The site on 3-deoxy-manno-octulosonate cytidylyltransferase from Aquifex aeolicus poses a problem of mixed chemistry. Its helices and loops place nonpolar leucine, methionine and proline side chains beside acidic and basic ones, so a binder has to cover greasy surface without leaving buried polar groups unpaired. The binder here is a 116-residue nanobody.

Target sequence: MRRAVIIPARLGSTRLKEKPLKNLLGKPLIRWVVEGLVKTGERVILATDSERVKEVVEDLCEVFLTPSDLPSGSDRVLYVVRDLDVDLIINYQGDEPFVYEEDIKLIFRELEKGERVVTLARKDKEAYERPEDVKVVLDREGYALYFSRSPIPYFRKNDTFYPLKHVGIYGFRKETLMEFGAMPPSKLEQIEGLEQLRLLENGIKIKVLITENYYHGVDTEEDLKIVEEKLKNL

Starting nanobody: QLQLVESGGGLVQAGGSMRLSCAASGSLTFLGMGWHRQAPGKQRELVAAIAFEVTIYDDSVKGRFTISRDNTKNTVYLQMNSLKVEDTAVYYCARYGLGGGGLAYWGQGTQVTVSS

Predicted starting complex, target first:
Amino acid sequence: MRRAVIIPARLGSTRLKEKPLKNLLGKPLIRWVVEGLVKTGERVILATDSERVKEVVEDLCEVFLTPSDLPSGSDRVLYVVRDLDVDLIINYQGDEPFVYEEDIKLIFRELEKGERVVTLARKDKEAYERPEDVKVVLDREGYALYFSRSPIPYFRKNDTFYPLKHVGIYGFRKETLMEFGAMPPSKLEQIEGLEQLRLLENGIKIKVLITENYYHGVDTEEDLKIVEEKLKNL
Amino acid sequence: QLQLVESGGGLVQAGGSMRLSCAASGSLTFLGMGWHRQAPGKQRELVAAIAFEVTIYDDSVKGRFTISRDNTKNTVYLQMNSLKVEDTAVYYCARYGLGGGGLAYWGQGTQVTVSS
């Protein structure tokens, strides 16, 4: 099956001005992401609104220029995918510099087996109480029962598997992503601020793979410092 | 600025047909679009939605209603055939994206009344 990893990266500010271009150990953040993904041997596409972001990575991967006013990274991925001749995609966050080939390959393998949507989670007790971190609970076959910014599950007893922190890297079959783009916002999606709940509320299962690998997205100056320290140890 | 302008509503006899139009303006023209309706005393519910070549229909309208898009006019249509009294509602055009929480844009609505 034909496949690609797509990295949405908007230049416009969030909490961190010009985040894709922020210096991380002498190199722009987005370049760390692209370099890591290219090493997997997968087809890598950067989707960005910025010529400046394009210039930083165009020696390494395909770059598609996208409108600046797209509402989200997922919409930016959808914009690119609509015209791609691919069957499977990974939406990989442009602010996640820790890339692991085994996790990328596992996502594609689950999609090839027939899964429509695949994502990752990792054990993380520190994420449990933090509303900026998304928690996920699974059925016995590894499908998401629910995602929440609230502490889930409730612990009447201690456990060594939970809590699970969602890692926001998604694999999709192209046709499932196109269907997702046609669905209106759902109630729980709007309450939680979590787009994946639209999928669950429409009866689309999400397979969640448990990874032992370290992930830390960059959203703040504090994250930059944490990530720089971790990258020095690799 | 995104604006959604519905047209085509009115009074129609049961068994008849009607076509609603929704003209969209602004730069977000690729986003999914849909028709929702709100009958008296009921919540607003999805009727049909379209993004690219993908369409979604509520079971109550399948086979009777067709959603379509004219990209050259930035307009979405709802062709309603075999209308029933139960289809009487205010019909709203909507545009929405994948980003959570704030990405549904609504028109002002157009009344459809199906008489027996």

All structures and outcomes are computed rather than measured, with changes in binding inferred from how a model rates each predicted interface. Residues are numbered sequentially along each chain, without an antibody numbering scheme.

At the start, the nanobody's CDR1 lies against target L70, P71 and Y79, while CDR2 covers target L78, R82 and the stretch around A182. CDR3 spans from target D75 to P185, and framework residues H36 and L46 rest on target P184. Each mutant is built on and compared with the template, meaning the best design so far.

The first mutant, F30W in CDR1, ranks about the same as the starting design. Tryptophan touches target L70 and Y79 just as phenylalanine does, so the larger ring appears to find nothing more of use. The template keeps F30.

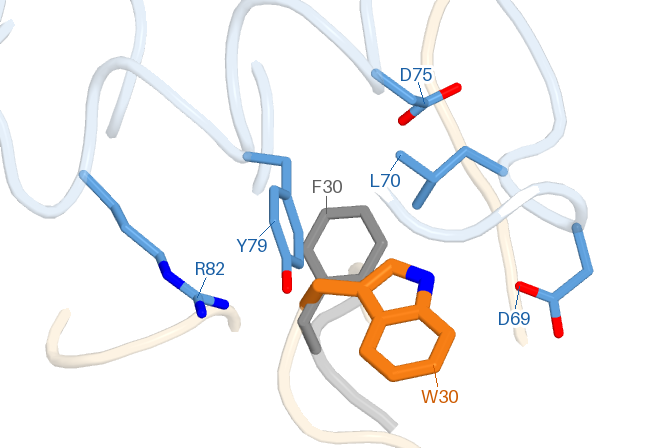
F30W is shown near target L70 and Y79, with the old side chain in gray, the new one in orange and target residues in blue. In every panel, a dashed line is a polar contact in that particular model; only those that persist from model to model count as bonds in the text.

With A51R in CDR2, predicted affinity is higher. Alanine reaches only target A182. Arginine keeps that contact, extends along target L78 and G181, forms a salt bridge with D75 and donates a hydrogen bond to the G181 backbone. It probably suits this spot because its aliphatic stem covers nonpolar surface while its charged tip finds polar partners. The CDR3 backbone also gains hydrogen bonds to target S72 and E195. This mutant becomes the template.

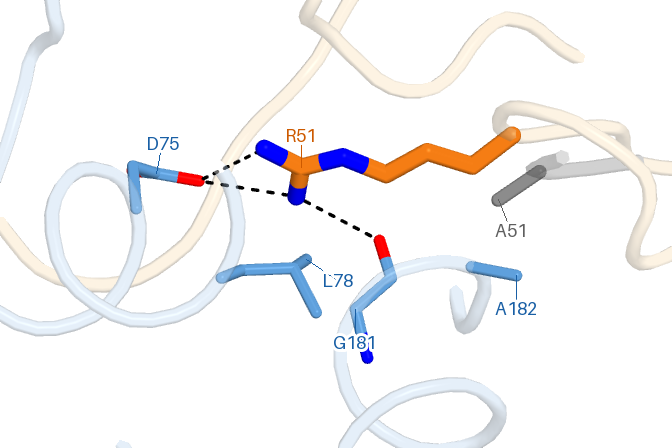
A51R is shown with target D75, L78, G181 and A182.

Substituting V54R and I56V together in CDR2 is expected to hurt. R54 meets the same target residues as valine, M178 and A182, and gains no salt bridge. The shorter V56 loses target M183 and only grazes A182. An unpaired charge and thinner nonpolar coverage are both plausible costs, but this mutant cannot separate them. Neither substitution is kept.

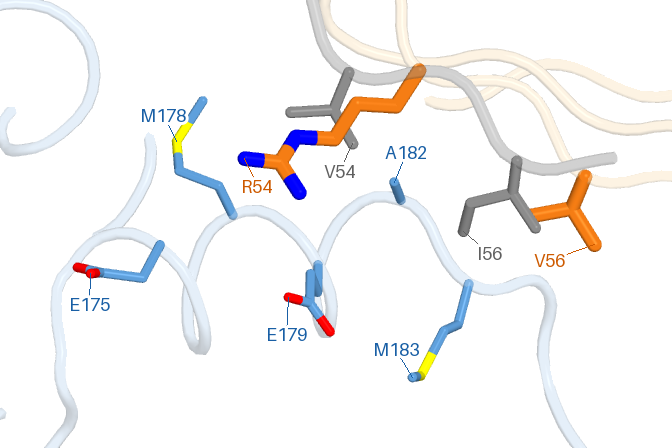
V54R and I56V are shown beside target M178, E179, A182 and M183.

G101H in CDR3 leaves predicted affinity essentially unchanged. Glycine skims the target near Q190 and G193, and histidine does little more. Binder L103 picks up target P185 and E189 while binder H36 loses P184, with no evident net benefit. G101 stays.

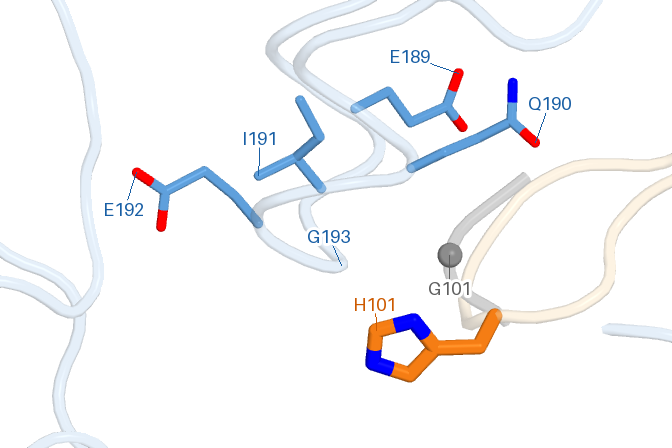
G101H is shown alongside target residues E189 to G193.

V54N ranks worse than the template. Valine sits against target M178 and A182, whereas asparagine hardly engages either. An amide is costly to take out of water and offers little to these nonpolar side chains, which may explain the result. Binder H36 and Y96 also lose contact with target P184 and M183, respectively, and the template retains V54.

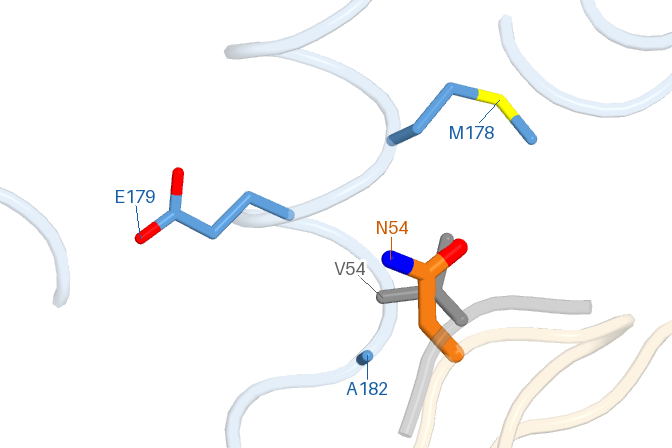
V54N is shown with target M178, E179 and A182.

Predicted affinity is lower for L98S in CDR3. Leucine nestles among target S74, D75, F180 and G181, with its backbone hydrogen-bonded to S72 and D75. Serine gives all of this up and touches target P71 instead, and the neighbouring binder G97 and G99 lose their backbone bonds to target R198 and E195. The leucine seems to seat this part of the loop, and it is retained.

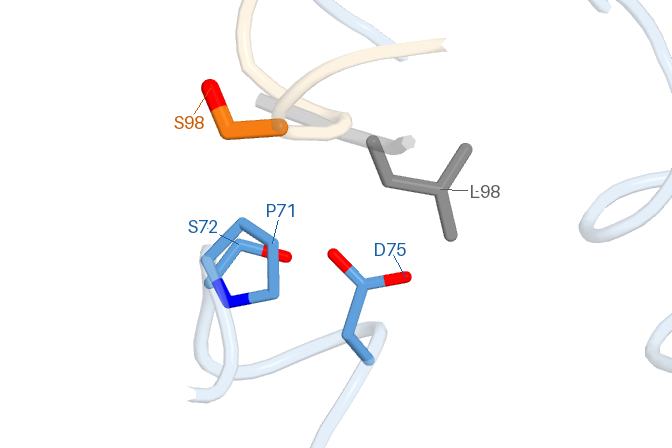
L98S is shown near target P71, S72 and D75, with the old binder laid onto the new pose.

L98T, at the same position, also ranks worse. Threonine remains against target F180 and G181 and makes hydrogen bonds to S72, D75 and R198, but it lacks leucine's close fit against S74 and D75. Binder F52 also loses target L78. Hydrogen bonds largely replace ones already made with water, so they probably cannot repay the lost nonpolar bulk. The template is unchanged.

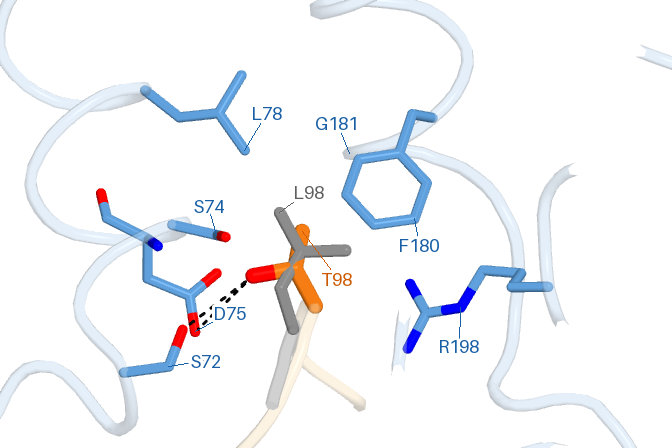
L98T is shown among target S72, D75, F180, G181 and R198.

E53I in CDR2 makes no appreciable difference to the ranking. Neither glutamate nor isoleucine holds a steady contact with the target, which is consistent with so large a chemical change having so little effect. E53 remains.

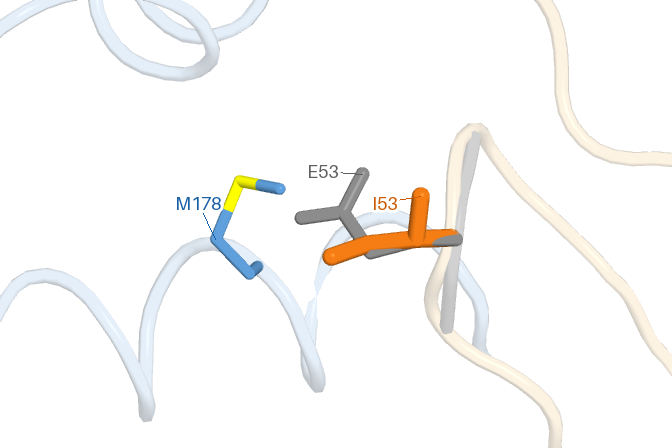
E53I is shown with target M178.

The double mutant F30K and V54L has far lower predicted affinity. Lysine keeps the contacts that F30 makes in this template, with target P67 and Y79, and adds L70 and a salt bridge to D69. L54 adds target E179 to valine's M178 and A182. These apparent gains do not explain the large drop. Loss of the aromatic ring may contribute, as may repulsion from binder R69, which now lies close to target R82. Neither substitution can be blamed alone, and both are discarded.

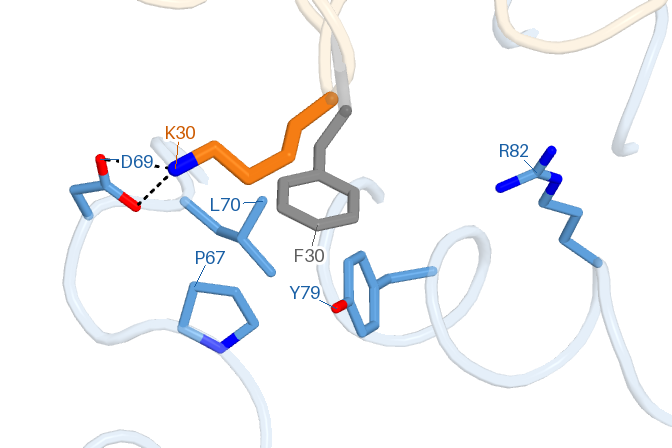
F30K is shown with target P67, D69, L70, Y79 and R82.

Combining I56L in CDR2 with Y96W in CDR3 is expected to help. L56 covers target A182 and M183 as isoleucine does. W96 preserves tyrosine's contacts with target M183, P184 and P185, and adds hydrogen bonding to the backbone at A182 and M183. An indole offers a broad face for proline rings and an NH for backbone carbonyls, which makes it a plausible source of the gain, although its share is not isolated. Both substitutions enter the template.

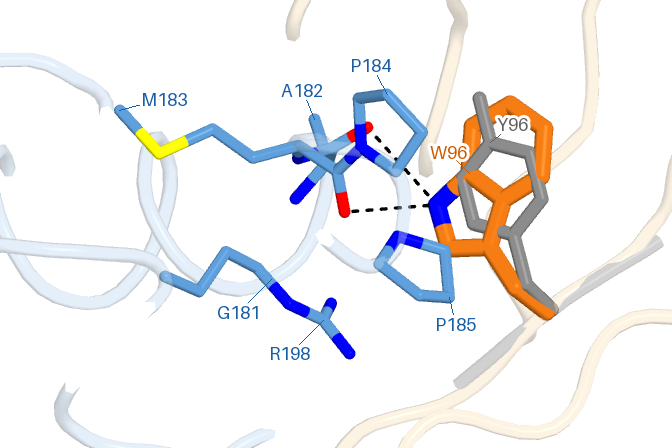
Y96W is shown against target A182, M183, P184 and P185.

W96I ranks far worse than this new template. Isoleucine holds only target P184, losing M183, P185 and the backbone hydrogen bonds. Binder L31, H36 and V54 also shed contacts. The size of the loss suggests that this target loop needs a broad ring, perhaps with its hydrogen bond donor, and that hydrophobicity alone is insufficient. W96 is kept.

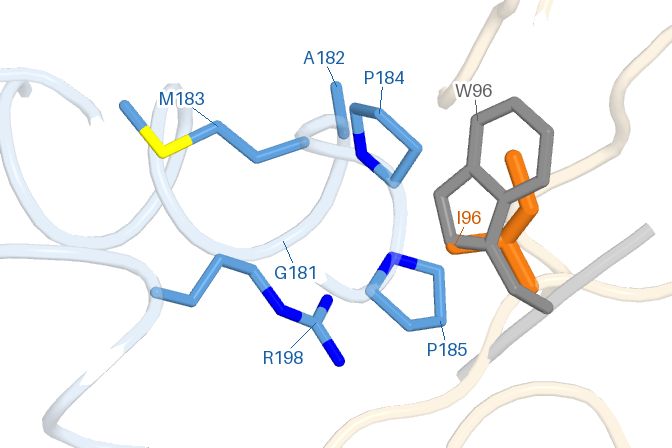
W96I is shown with target residues G181 to P185 and R198.

Predicted affinity is higher with L98F. Phenylalanine keeps leucine's contacts with target S74, D75, F180 and G181 and reaches on to E195 and R198. Its backbone still bonds to target D75, though no longer to S72. Taken with the serine and threonine mutants, this suggests a pocket that rewards nonpolar filling despite the charged residues around it. F98 is carried forward.

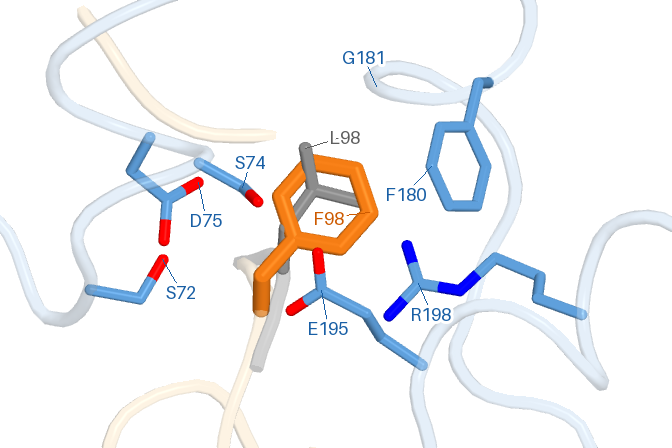
L98F is shown among target S74, D75, F180, G181, E195 and R198.

F52Y in CDR2 ranks level with the template. Either ring lies against target L78, R82 and M178, and the added hydroxyl finds no hydrogen bond partner on the target. The shared ring probably does the work, and F52 stays.

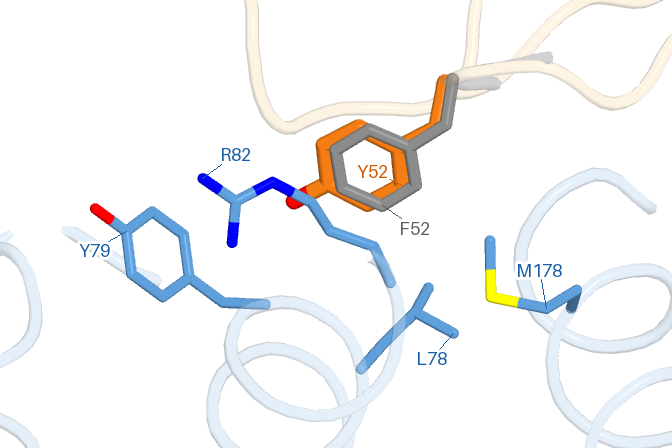
F52Y is shown with target L78, Y79, R82 and M178.

Pairing the reversion F98L with A104M in CDR3 is expected to hurt. Leucine gains target L78 and a backbone hydrogen bond to R198, but gives up the ring's packing against E195 and R198. Methionine settles onto target P185, which alanine only brushes. The earlier comparison of leucine and phenylalanine points to the reversion as the likely cost. Neither substitution is adopted.

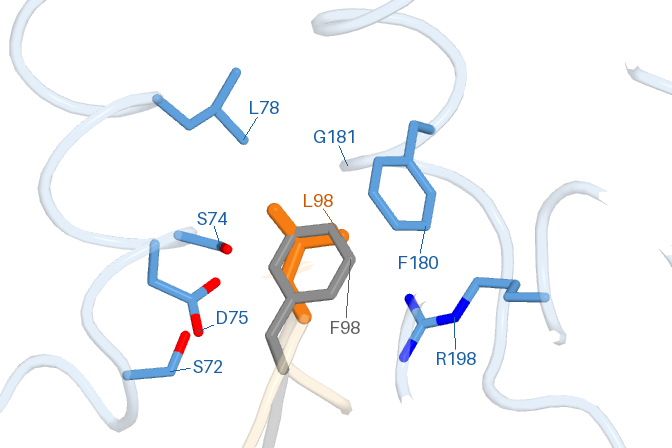
F98L is shown among target D75, L78, F180, G181 and R198.

When F52Y accompanies A104M, predicted affinity is about the same as the template's. Y52 again matches phenylalanine's contacts with target L78, R82 and M178, and M104 again reaches target P185. Since F52Y alone is neutral, A104M appears neutral too, which supports attributing the preceding loss to F98L. The template keeps F52 and A104.

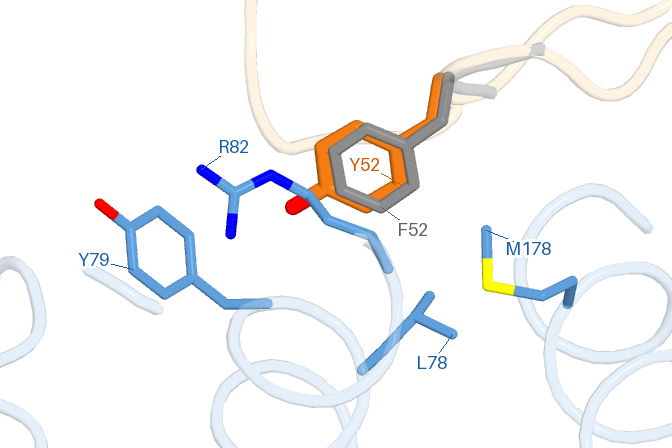
F52Y is shown beside target L78, R82 and M178.

G99S in CDR3 ranks worse. Glycine has only glancing contact with target S72 and E195, and serine is similarly loose near P71, S72, D75 and E189. Further away, binder H36, F52 and V54 lose target P184, M178 and E179, respectively. The local contacts offer no clear cause, though the loop may rely on a backbone shape that glycine adopts more easily. G99 is retained.

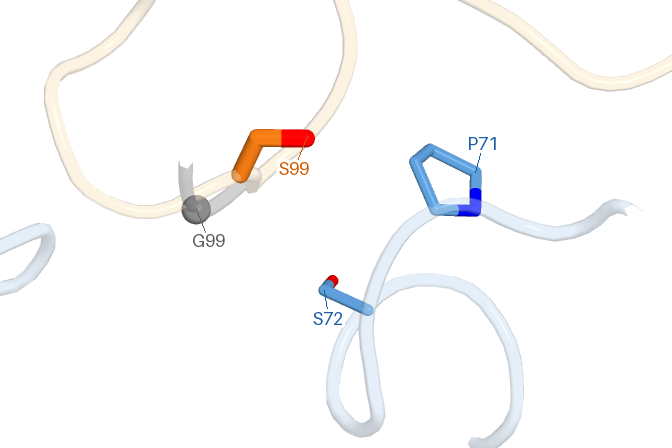
G99S is shown near target P71 and S72.

The best design overall carries A51R, I56L, Y96W and L98F. It ranks far better than the starting nanobody, and its interface is predicted with confidence.

Final nanobody: QLQLVESGGGLVQAGGSMRLSCAASGSLTFLGMGWHRQAPGKQRELVAAIRFEVTLYDDSVKGRFTISRDNTKNTVYLQMNSLKVEDTAVYYCARWGFGGGGLAYWGQGTQVTVSS

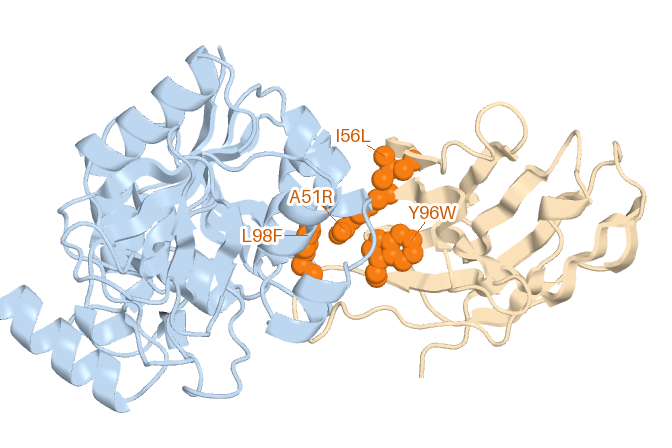
The whole final complex is shown with the target in pale blue, the binder in pale orange and the side chains that differ from the start as orange spheres.

For this target, the predictions favor an interface carried by binder positions 51, 96 and 98. Position 51 does well with arginine, long enough to cross target L78 and pair with D75. Position 96 calls for a broad aromatic on target M183 to P185, with tryptophan also able to bond to the backbone. Position 98 calls for nonpolar bulk beside target F180 and G181, where phenylalanine ranks above leucine, and leucine above serine or threonine.

Around this core, the favored binder has an aromatic at 30 against target Y79, phenylalanine or tyrosine at 52, valine at 54 and leucine at 56 over target A182, and glycine at 99. Binder positions 53, 101 and 104 appear indifferent to the substitutions tried. The predictions argue against small polar residues at 98, isoleucine in place of the ring at 96, asparagine at 54 and serine at 99. They also caution against positive charge at 30 or 54, although that evidence comes only from double mutants.